# Design review: a minibinder against a DUF7700 domain

The target was a DUF7700 domain-containing protein from Actinomycetota, possibly represented by just one of its domains: MPIPMDPAHCVDVPAGPLIFVVESRHLTDEAINSNAVERGRPDATYDSGIDDEGACVHVLSAGDRSEHLRFDCFDNEPHYHYIRQADQQNVVVRFDQFAEGDARDWTLGRLRSRLPHMLGFLGLTELADAVQATDLEPAVAEVERLLSR

The starting design was a minibinder of 67 residues: GRTLEVVYRLGPDPIYLSIAADIDDVKNVVARIIDEDGVVLADLTDKVSPASLRKFRRALRRQYGVN

Structure prediction before any mutation:
């Protein structure tokens, strides 16, 4: 599963059937190693020189806060996740800034118009239908405001 | 088990290289060419380039702290 959110750097944005969580993240070897140790890997002391910063946008079910999508808009290595909690699957899709432009702008576009498709790809048909029936713009505008801080 | 899959776009067409492993058995990867719907177009498990494997191992480190 992806590295857990850090609540101290998160802001929740209610979005009807969803919650968007905007997190400010600084990813370092220390953060990766600390998470690996907490997950039962006490020898996680490798130094690979990772140092990346960015905003991460998490897409959760409002009912149980299950995370389904994560948009990691890091400066150096932006990417996004499809997450299947029940299957313990973490799918990382590398973001091509050359082809798609700015990761934050691309993410906002996905939140506005592509969430039902992405949730449907995960097999979350009822959630996708509920999202399709919801005006998300107030929530996406708040996410946009938070990403511009 | 717990799995990581990393997906890389190969060109202008929506064709992707998928490399996946159980994070408790990272020496045994599965590599495939897939389309935008996840349909397997080819199995490349024994033919993965060293460069692609290095990218996958970097993702393992970045996501799970695994070399």

The site combined the edge of a target β-sheet, from Gln88 to Arg94, with a neighbouring, largely polar surface that included Arg39, Arg41, Tyr46, Asp52, Glu77 and His79. In the starting model, the binder's first strand paired with the sheet edge through backbone hydrogen bonds, while its helix and C-terminal tail lay against the neighbouring surface.

All structures and binding effects described here were computed, and none was tested by experiment. Each mutant was made from the best design so far, called the incumbent, and ranked against it.

## The paired strand

The Glu5 to Ser mutation was predicted to compromise affinity for the target severely. Binder Glu5 had made backbone hydrogen bonds with target Asn90 and Val92 and rested against Val91, whereas the mutant could not be placed reliably on the target. Serine offers the same backbone groups, so the loss may have come from its shorter side chain, which would cover less of the valine.

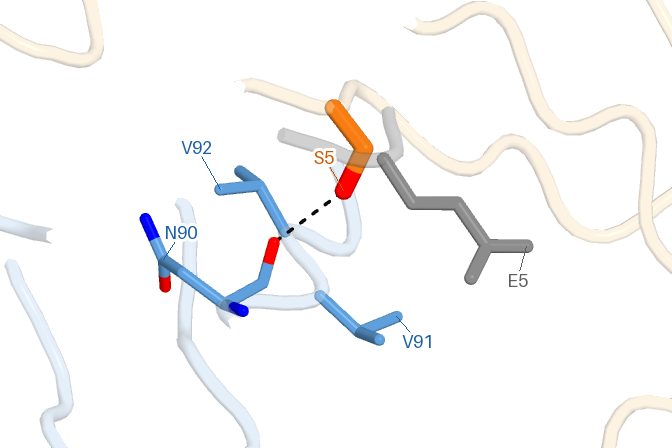
Glu5 to Ser is shown with the old side chain in gray, the new one in orange, and target Asn90, Val91 and Val92 in blue. The close-ups each come from a single predicted structure, whose polar contacts are dashed; the text goes by what most predictions agree on, which may be fewer bonds.

What Leu4 to Met did to predicted binding was weaken it greatly. Binder Leu4 had lain against target Asn90, and with methionine there the model settled on no convincing arrangement. Both residues are hydrophobic and similar in size, which suggested that the branched, less flexible shape of leucine mattered.

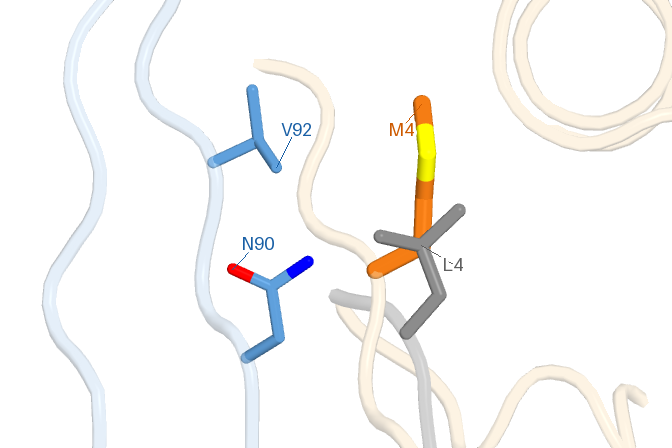
Leu4 to Met is shown beside target Asn90 and Val92.

## The end of the helix

Relative to the incumbent, the Tyr64 to Arg variant sharply reduced computed binding. Binder Tyr64 had packed against target Met1 and Arg39, with hydrogen bonds to the Met1 backbone and to Asn90. The mutant gave no trustworthy complex to inspect. Arginine removed the aromatic ring and would have brought positive charge near target Arg39, and either could have contributed.

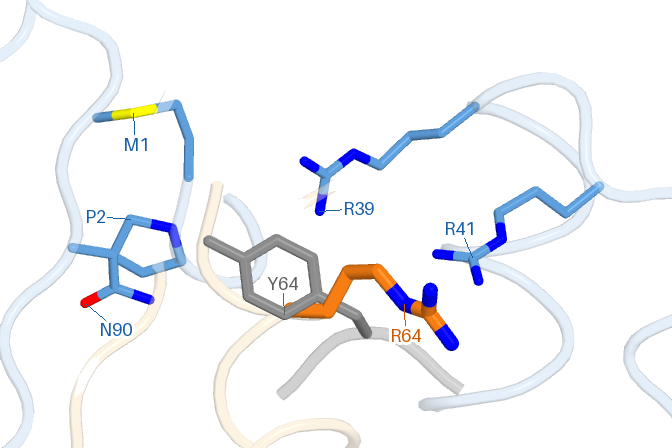
Tyr64 to Arg is overlaid on the earlier design's pose, with target Met1, Pro2, Arg39, Arg41 and Asn90.

The Gln63 to Ser mutation carried a large cost in predicted affinity. Binder Gln63 had formed a hydrogen bond to target His79 while touching Val92, and without it the binder's position became uncertain. Serine can also form hydrogen bonds, but it was probably too short to reach the same partners.

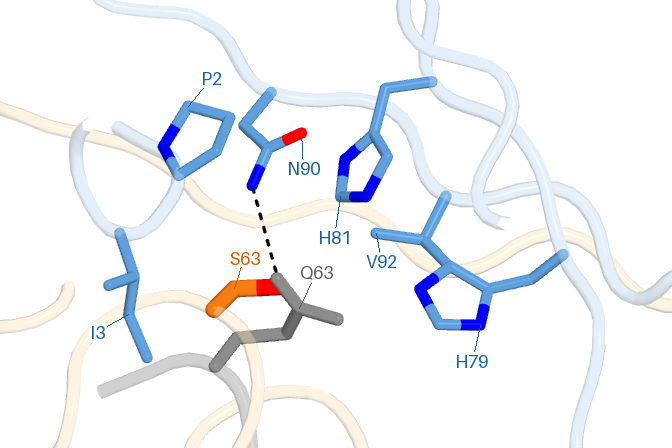
Gln63 to Ser is shown among target Pro2, Ile3, His79, His81, Asn90 and Val92.

The modelled effect of Tyr64 to Asn was to weaken binding drastically. No dependable pose remained to show what became of the tyrosine's contacts with target Met1, Arg39 and Asn90. Since neutral asparagine also fared badly, charge repulsion could not explain both changes at this position. The likelier common cause was the loss of a rigid ring that supplied packing surface and held a hydroxyl at a suitable distance.

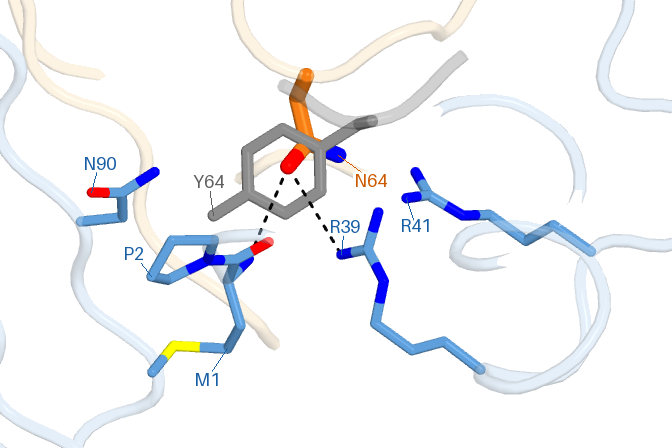
Tyr64 to Asn is shown with target Met1, Pro2, Arg39, Arg41 and Asn90.

## The strand beside target Asn90

The Leu4 to Phe mutation was computed to cut affinity steeply. Where binder Leu4 had sat against target Asn90, phenylalanine introduced a larger, flat side chain, and the complex was no longer well defined. The ring may have fitted poorly, either at the interface or within the binder's own fold.

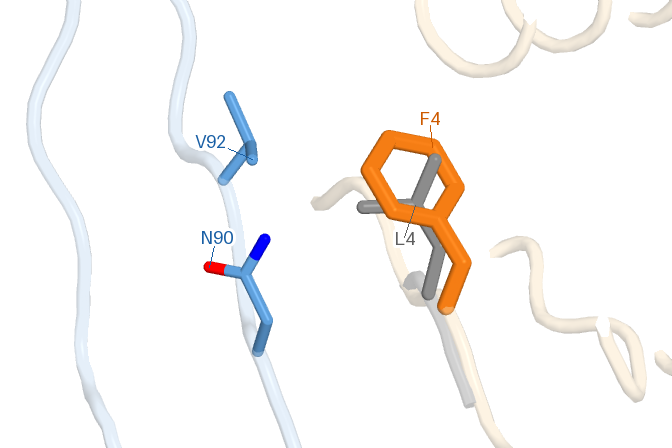
Leu4 to Phe is shown next to target Asn90 and Val92.

What Leu4 to Tyr did to expected binding was again to weaken it severely. A tyrosine hydroxyl could in principle hydrogen-bond to target Asn90, the leucine's packing partner, but no credible pose emerged. Taken with methionine and phenylalanine, this pointed to a preference for the shape of leucine, although its modest contact with the target did not explain such large losses.

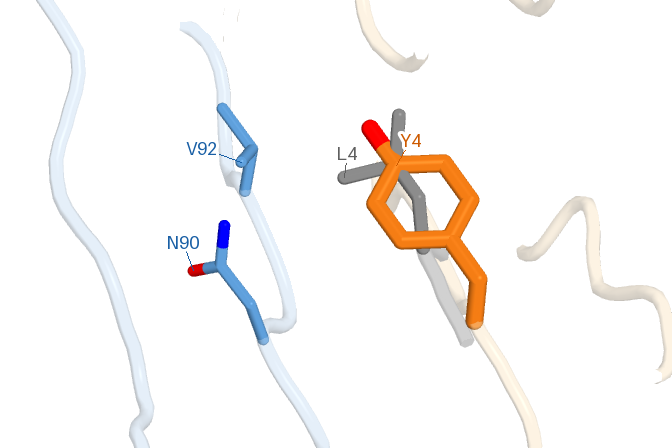
Leu4 to Tyr is shown alongside target Asn90 and Val92.

## The helix and tail near target Tyr46 and Arg41

Compared with the incumbent, the Arg61 to Leu variant was predicted to bind far less well. Binder Arg61 had leaned on target Tyr46, and the leucine mutant had no reliable placement. Leucine can pack against an aromatic ring, but it lacks the reach, charge and hydrogen-bond donors that probably suited surroundings containing target Asp29, Asn33 and Ser48.

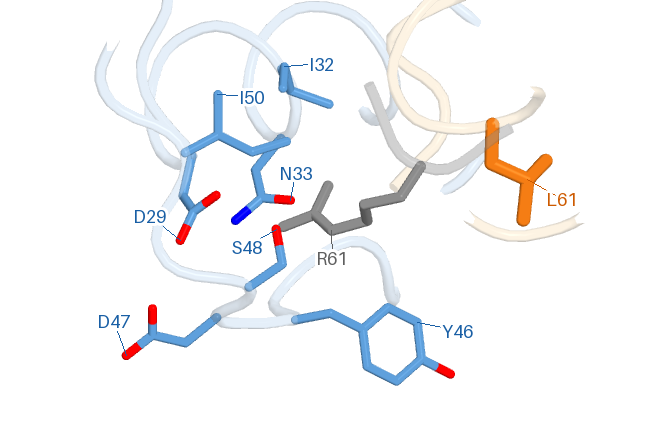
Arg61 to Leu is overlaid on the earlier design's pose, with target residues including Asp29, Asn33, Tyr46 and Ser48.

The Val66 to Ile mutation boosted predicted affinity by a large margin. In the binder's tail, valine and isoleucine both packed against target Arg41, and in the mutant binder Arg58 also gained packing against target Glu77. The extra carbon of isoleucine may have covered the aliphatic stem of Arg41 more fully, though the contacts changed little for so large an effect. This mutant replaced the starting design as the incumbent.

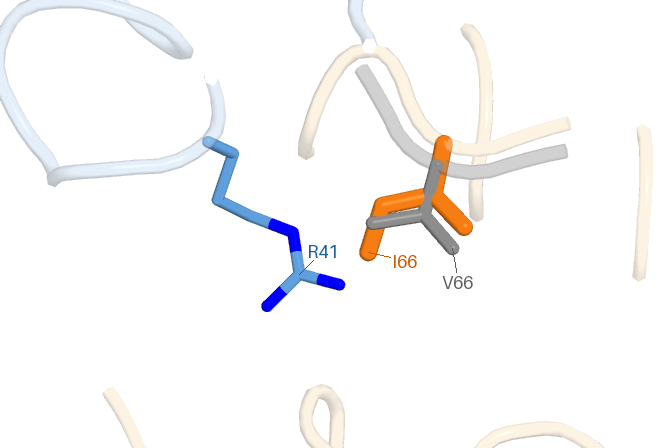
Val66 to Ile is shown against target Arg41.

## The strand over the face of the target sheet

What Val7 to Trp did to modelled binding was strengthen it. Tryptophan kept the backbone hydrogen bonds that binder Val7 had made with target Val92 and Arg94, and added packing against target Val91, Val93 and Phe121. The broad indole ring apparently reached a hydrophobic patch that valine was too small to cover.

Nearby, binder Val6 came to rest on target Val92 and Arg94, and binder Arg9 on target Asp96, while binder Gln63 gave up a backbone hydrogen bond to target Arg39. Trp7 was carried forward together with Ile66.

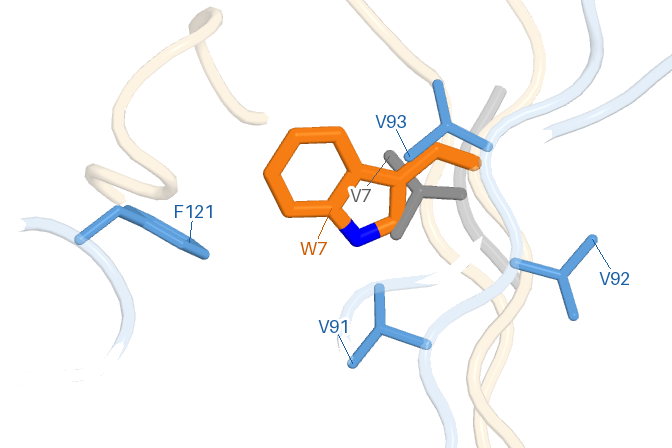
Val7 to Trp is shown with target Val91, Val92, Val93 and Phe121.

## The charged face of the helix and the adjoining tail

Against this incumbent, the Arg62 to Glu variant reduced predicted binding. Binder Arg62 had formed salt bridges with target Asp52 and Glu77, packing against them and against Leu27 and Ile50. Glutamate found a salt bridge with target Arg94 but placed its negative charge close to Glu77. The hydrogen bond from binder Gln63 to target His79 also disappeared, as did the contact of binder Asn67 with target Tyr46. The new ion pair seemed insufficient to repay these losses.

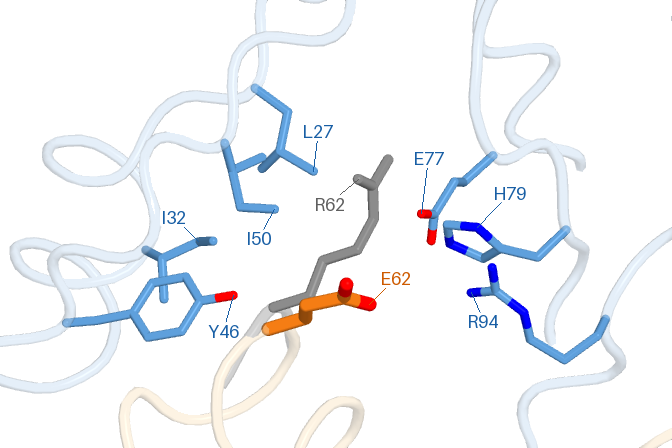
Arg62 to Glu is shown among target residues including Leu27, Ile50, Glu77, His79 and Arg94.

The Ile66 to Gln mutation was expected to compromise affinity. Glutamine exchanged the isoleucine's packing against target Arg41 for a hydrogen bond to the same residue. An exposed hydrogen bond must compete with water and often yields little, so this position appeared to benefit more from nonpolar contact, consistent with the advantage of isoleucine over the smaller valine. Ile66 stayed.

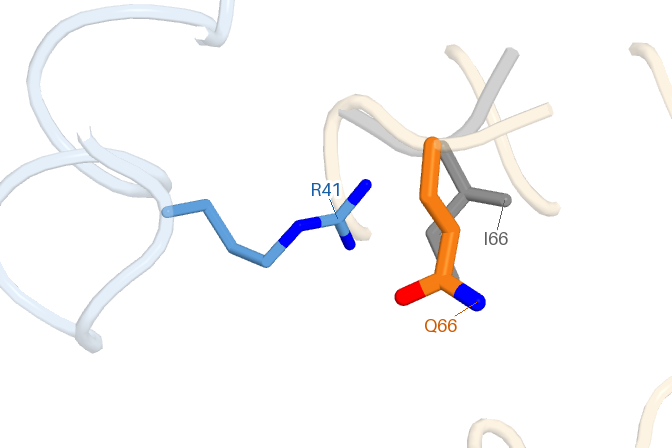
Ile66 to Gln is shown beside target Arg41.

The computed effect of Arg61 to Glu was to weaken binding greatly. In the incumbent, binder Arg61 was more fully engaged than in the starting model: besides lying against target Tyr46, it made a salt bridge with Asp29 and hydrogen bonds to Asn33, Ser48 and the Tyr46 backbone. Glutamate only grazed Tyr46, and the binder shifted.

In the new pose, binder Asp37 formed a salt bridge with target Arg114, and binder Ile66 met target Ile32. However, the salt bridges from binder Asp24 to target Arg41 and from binder Arg58 to target Glu77 were lost, along with the packing of binder Arg62 against target Leu27. Together with the leucine result, this suggested that the polar network around Arg61 helped hold the helix in place.

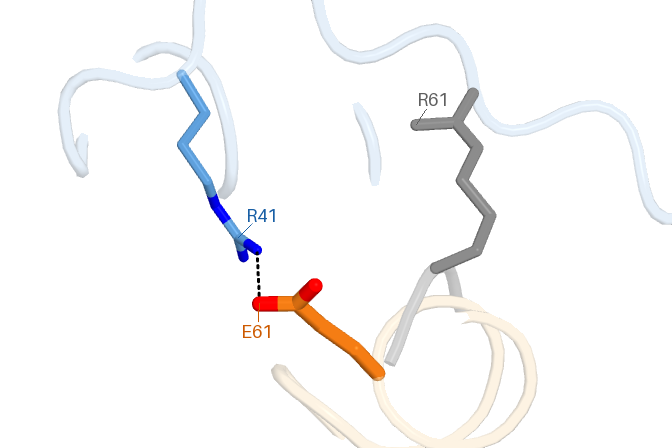
Arg61 to Glu is shown with the old binder overlaid on the new pose and target Arg41 drawn.

Relative to the incumbent, the Arg62 to His variant lowered predicted binding sharply. Histidine still touched target Leu27 and Ile50 but made no salt bridge with Asp52 or Glu77, and binder Asn67 again lost contact with target Tyr46. Histidine is shorter than arginine and mostly neutral, so the result supported a need for a long, positively charged side chain here. The contacts did not clearly explain why it cost more than glutamate had.

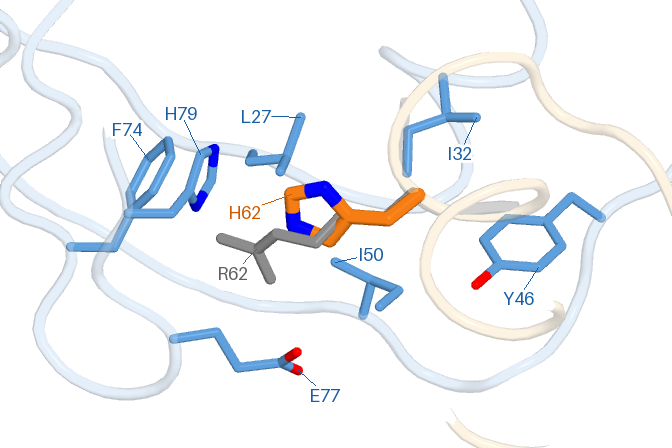
Arg62 to His is shown among target residues including Leu27, Tyr46, Ile50 and Glu77.

## The margins of the paired strand

The Arg2 to Gly mutation was predicted to boost affinity for the target. In the binder's N-terminal loop, Arg2 had packed against target Gln88 but also sat near the like charge of target Arg41. Glycine scarcely reached Gln88, and binder Leu4 no longer packed against target Asn90. Relief of charge repulsion plausibly outweighed the lost packing, although the backbone freedom of glycine could also have helped. Gly2 joined Trp7 and Ile66 in the incumbent.

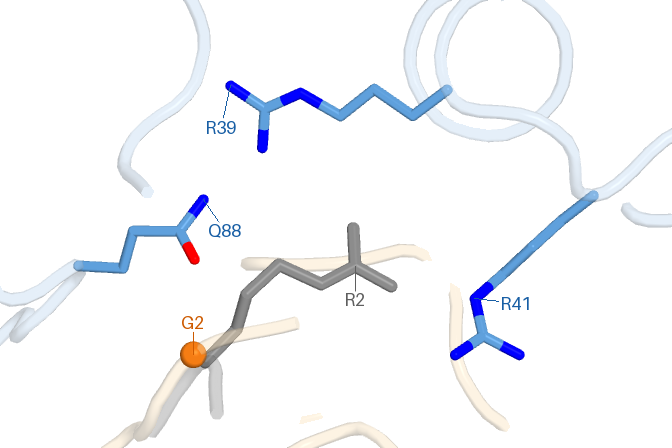
Arg2 to Gly is shown with target Arg39, Arg41 and Gln88.

What Tyr16 to Trp did to modelled binding was leave it about as it was. On the binder's second strand, Tyr16 had only brushed target Val93, and tryptophan packed against it more fully. That contact may have added little because binder Trp7 already lay against the same valine. The change was not kept.

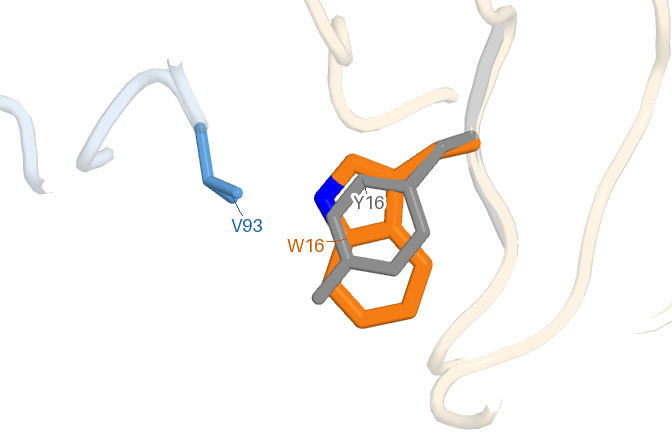
Tyr16 to Trp is shown next to target Val93.

## The interface as a whole

The best design combined Val66 to Ile, Val7 to Trp and Arg2 to Gly. It ranked far above the start in predicted binding, and its interface was modelled with confidence.

Its sequence was: GGTLEVWYRLGPDPIYLSIAADIDDVKNVVARIIDEDGVVLADLTDKVSPASLRKFRRALRRQYGIN

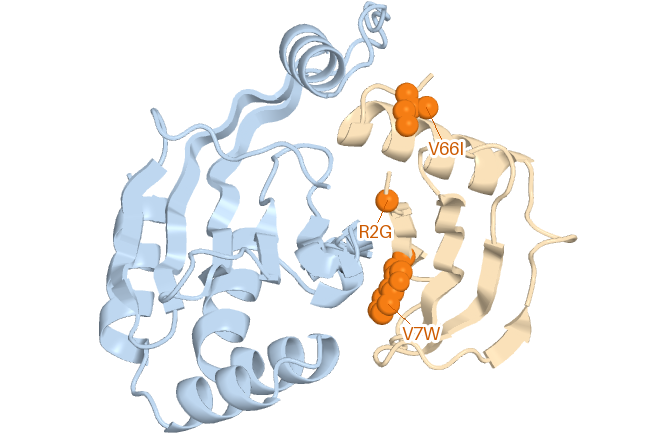
The final complex is shown with the target in pale blue, the binder in pale orange, and the side chains that differ from the start as orange spheres.

Along the target's sheet edge, the predictions favored a binder strand paired through the backbones of Thr3, Glu5 and Trp7, with binder Arg9 forming a salt bridge to target Glu100. Position 7 did best with a large aromatic side chain over target Val91, Val93 and Phe121. Position 5 preferred glutamate to short serine, and position 4 preferred leucine to methionine or an aromatic ring, even though its packing against the target did not persist.

On the binder's helix, the predictions favored long, positive side chains: Arg61 facing target Asp29 and Tyr46, and Arg62 facing target Asp52 and Glu77. They also favored the reach of binder Gln63 toward target His79, and the ring and hydroxyl of binder Tyr64 beside target Met1 and Asn90. Near target Arg41, they preferred hydrophobic isoleucine at binder position 66 and uncharged glycine at position 2. The models argued against shortening these helix side chains, removing or reversing the charge at positions 61 and 62, leaving a positive residue at position 2, or trading the tail's nonpolar packing for a hydrogen bond.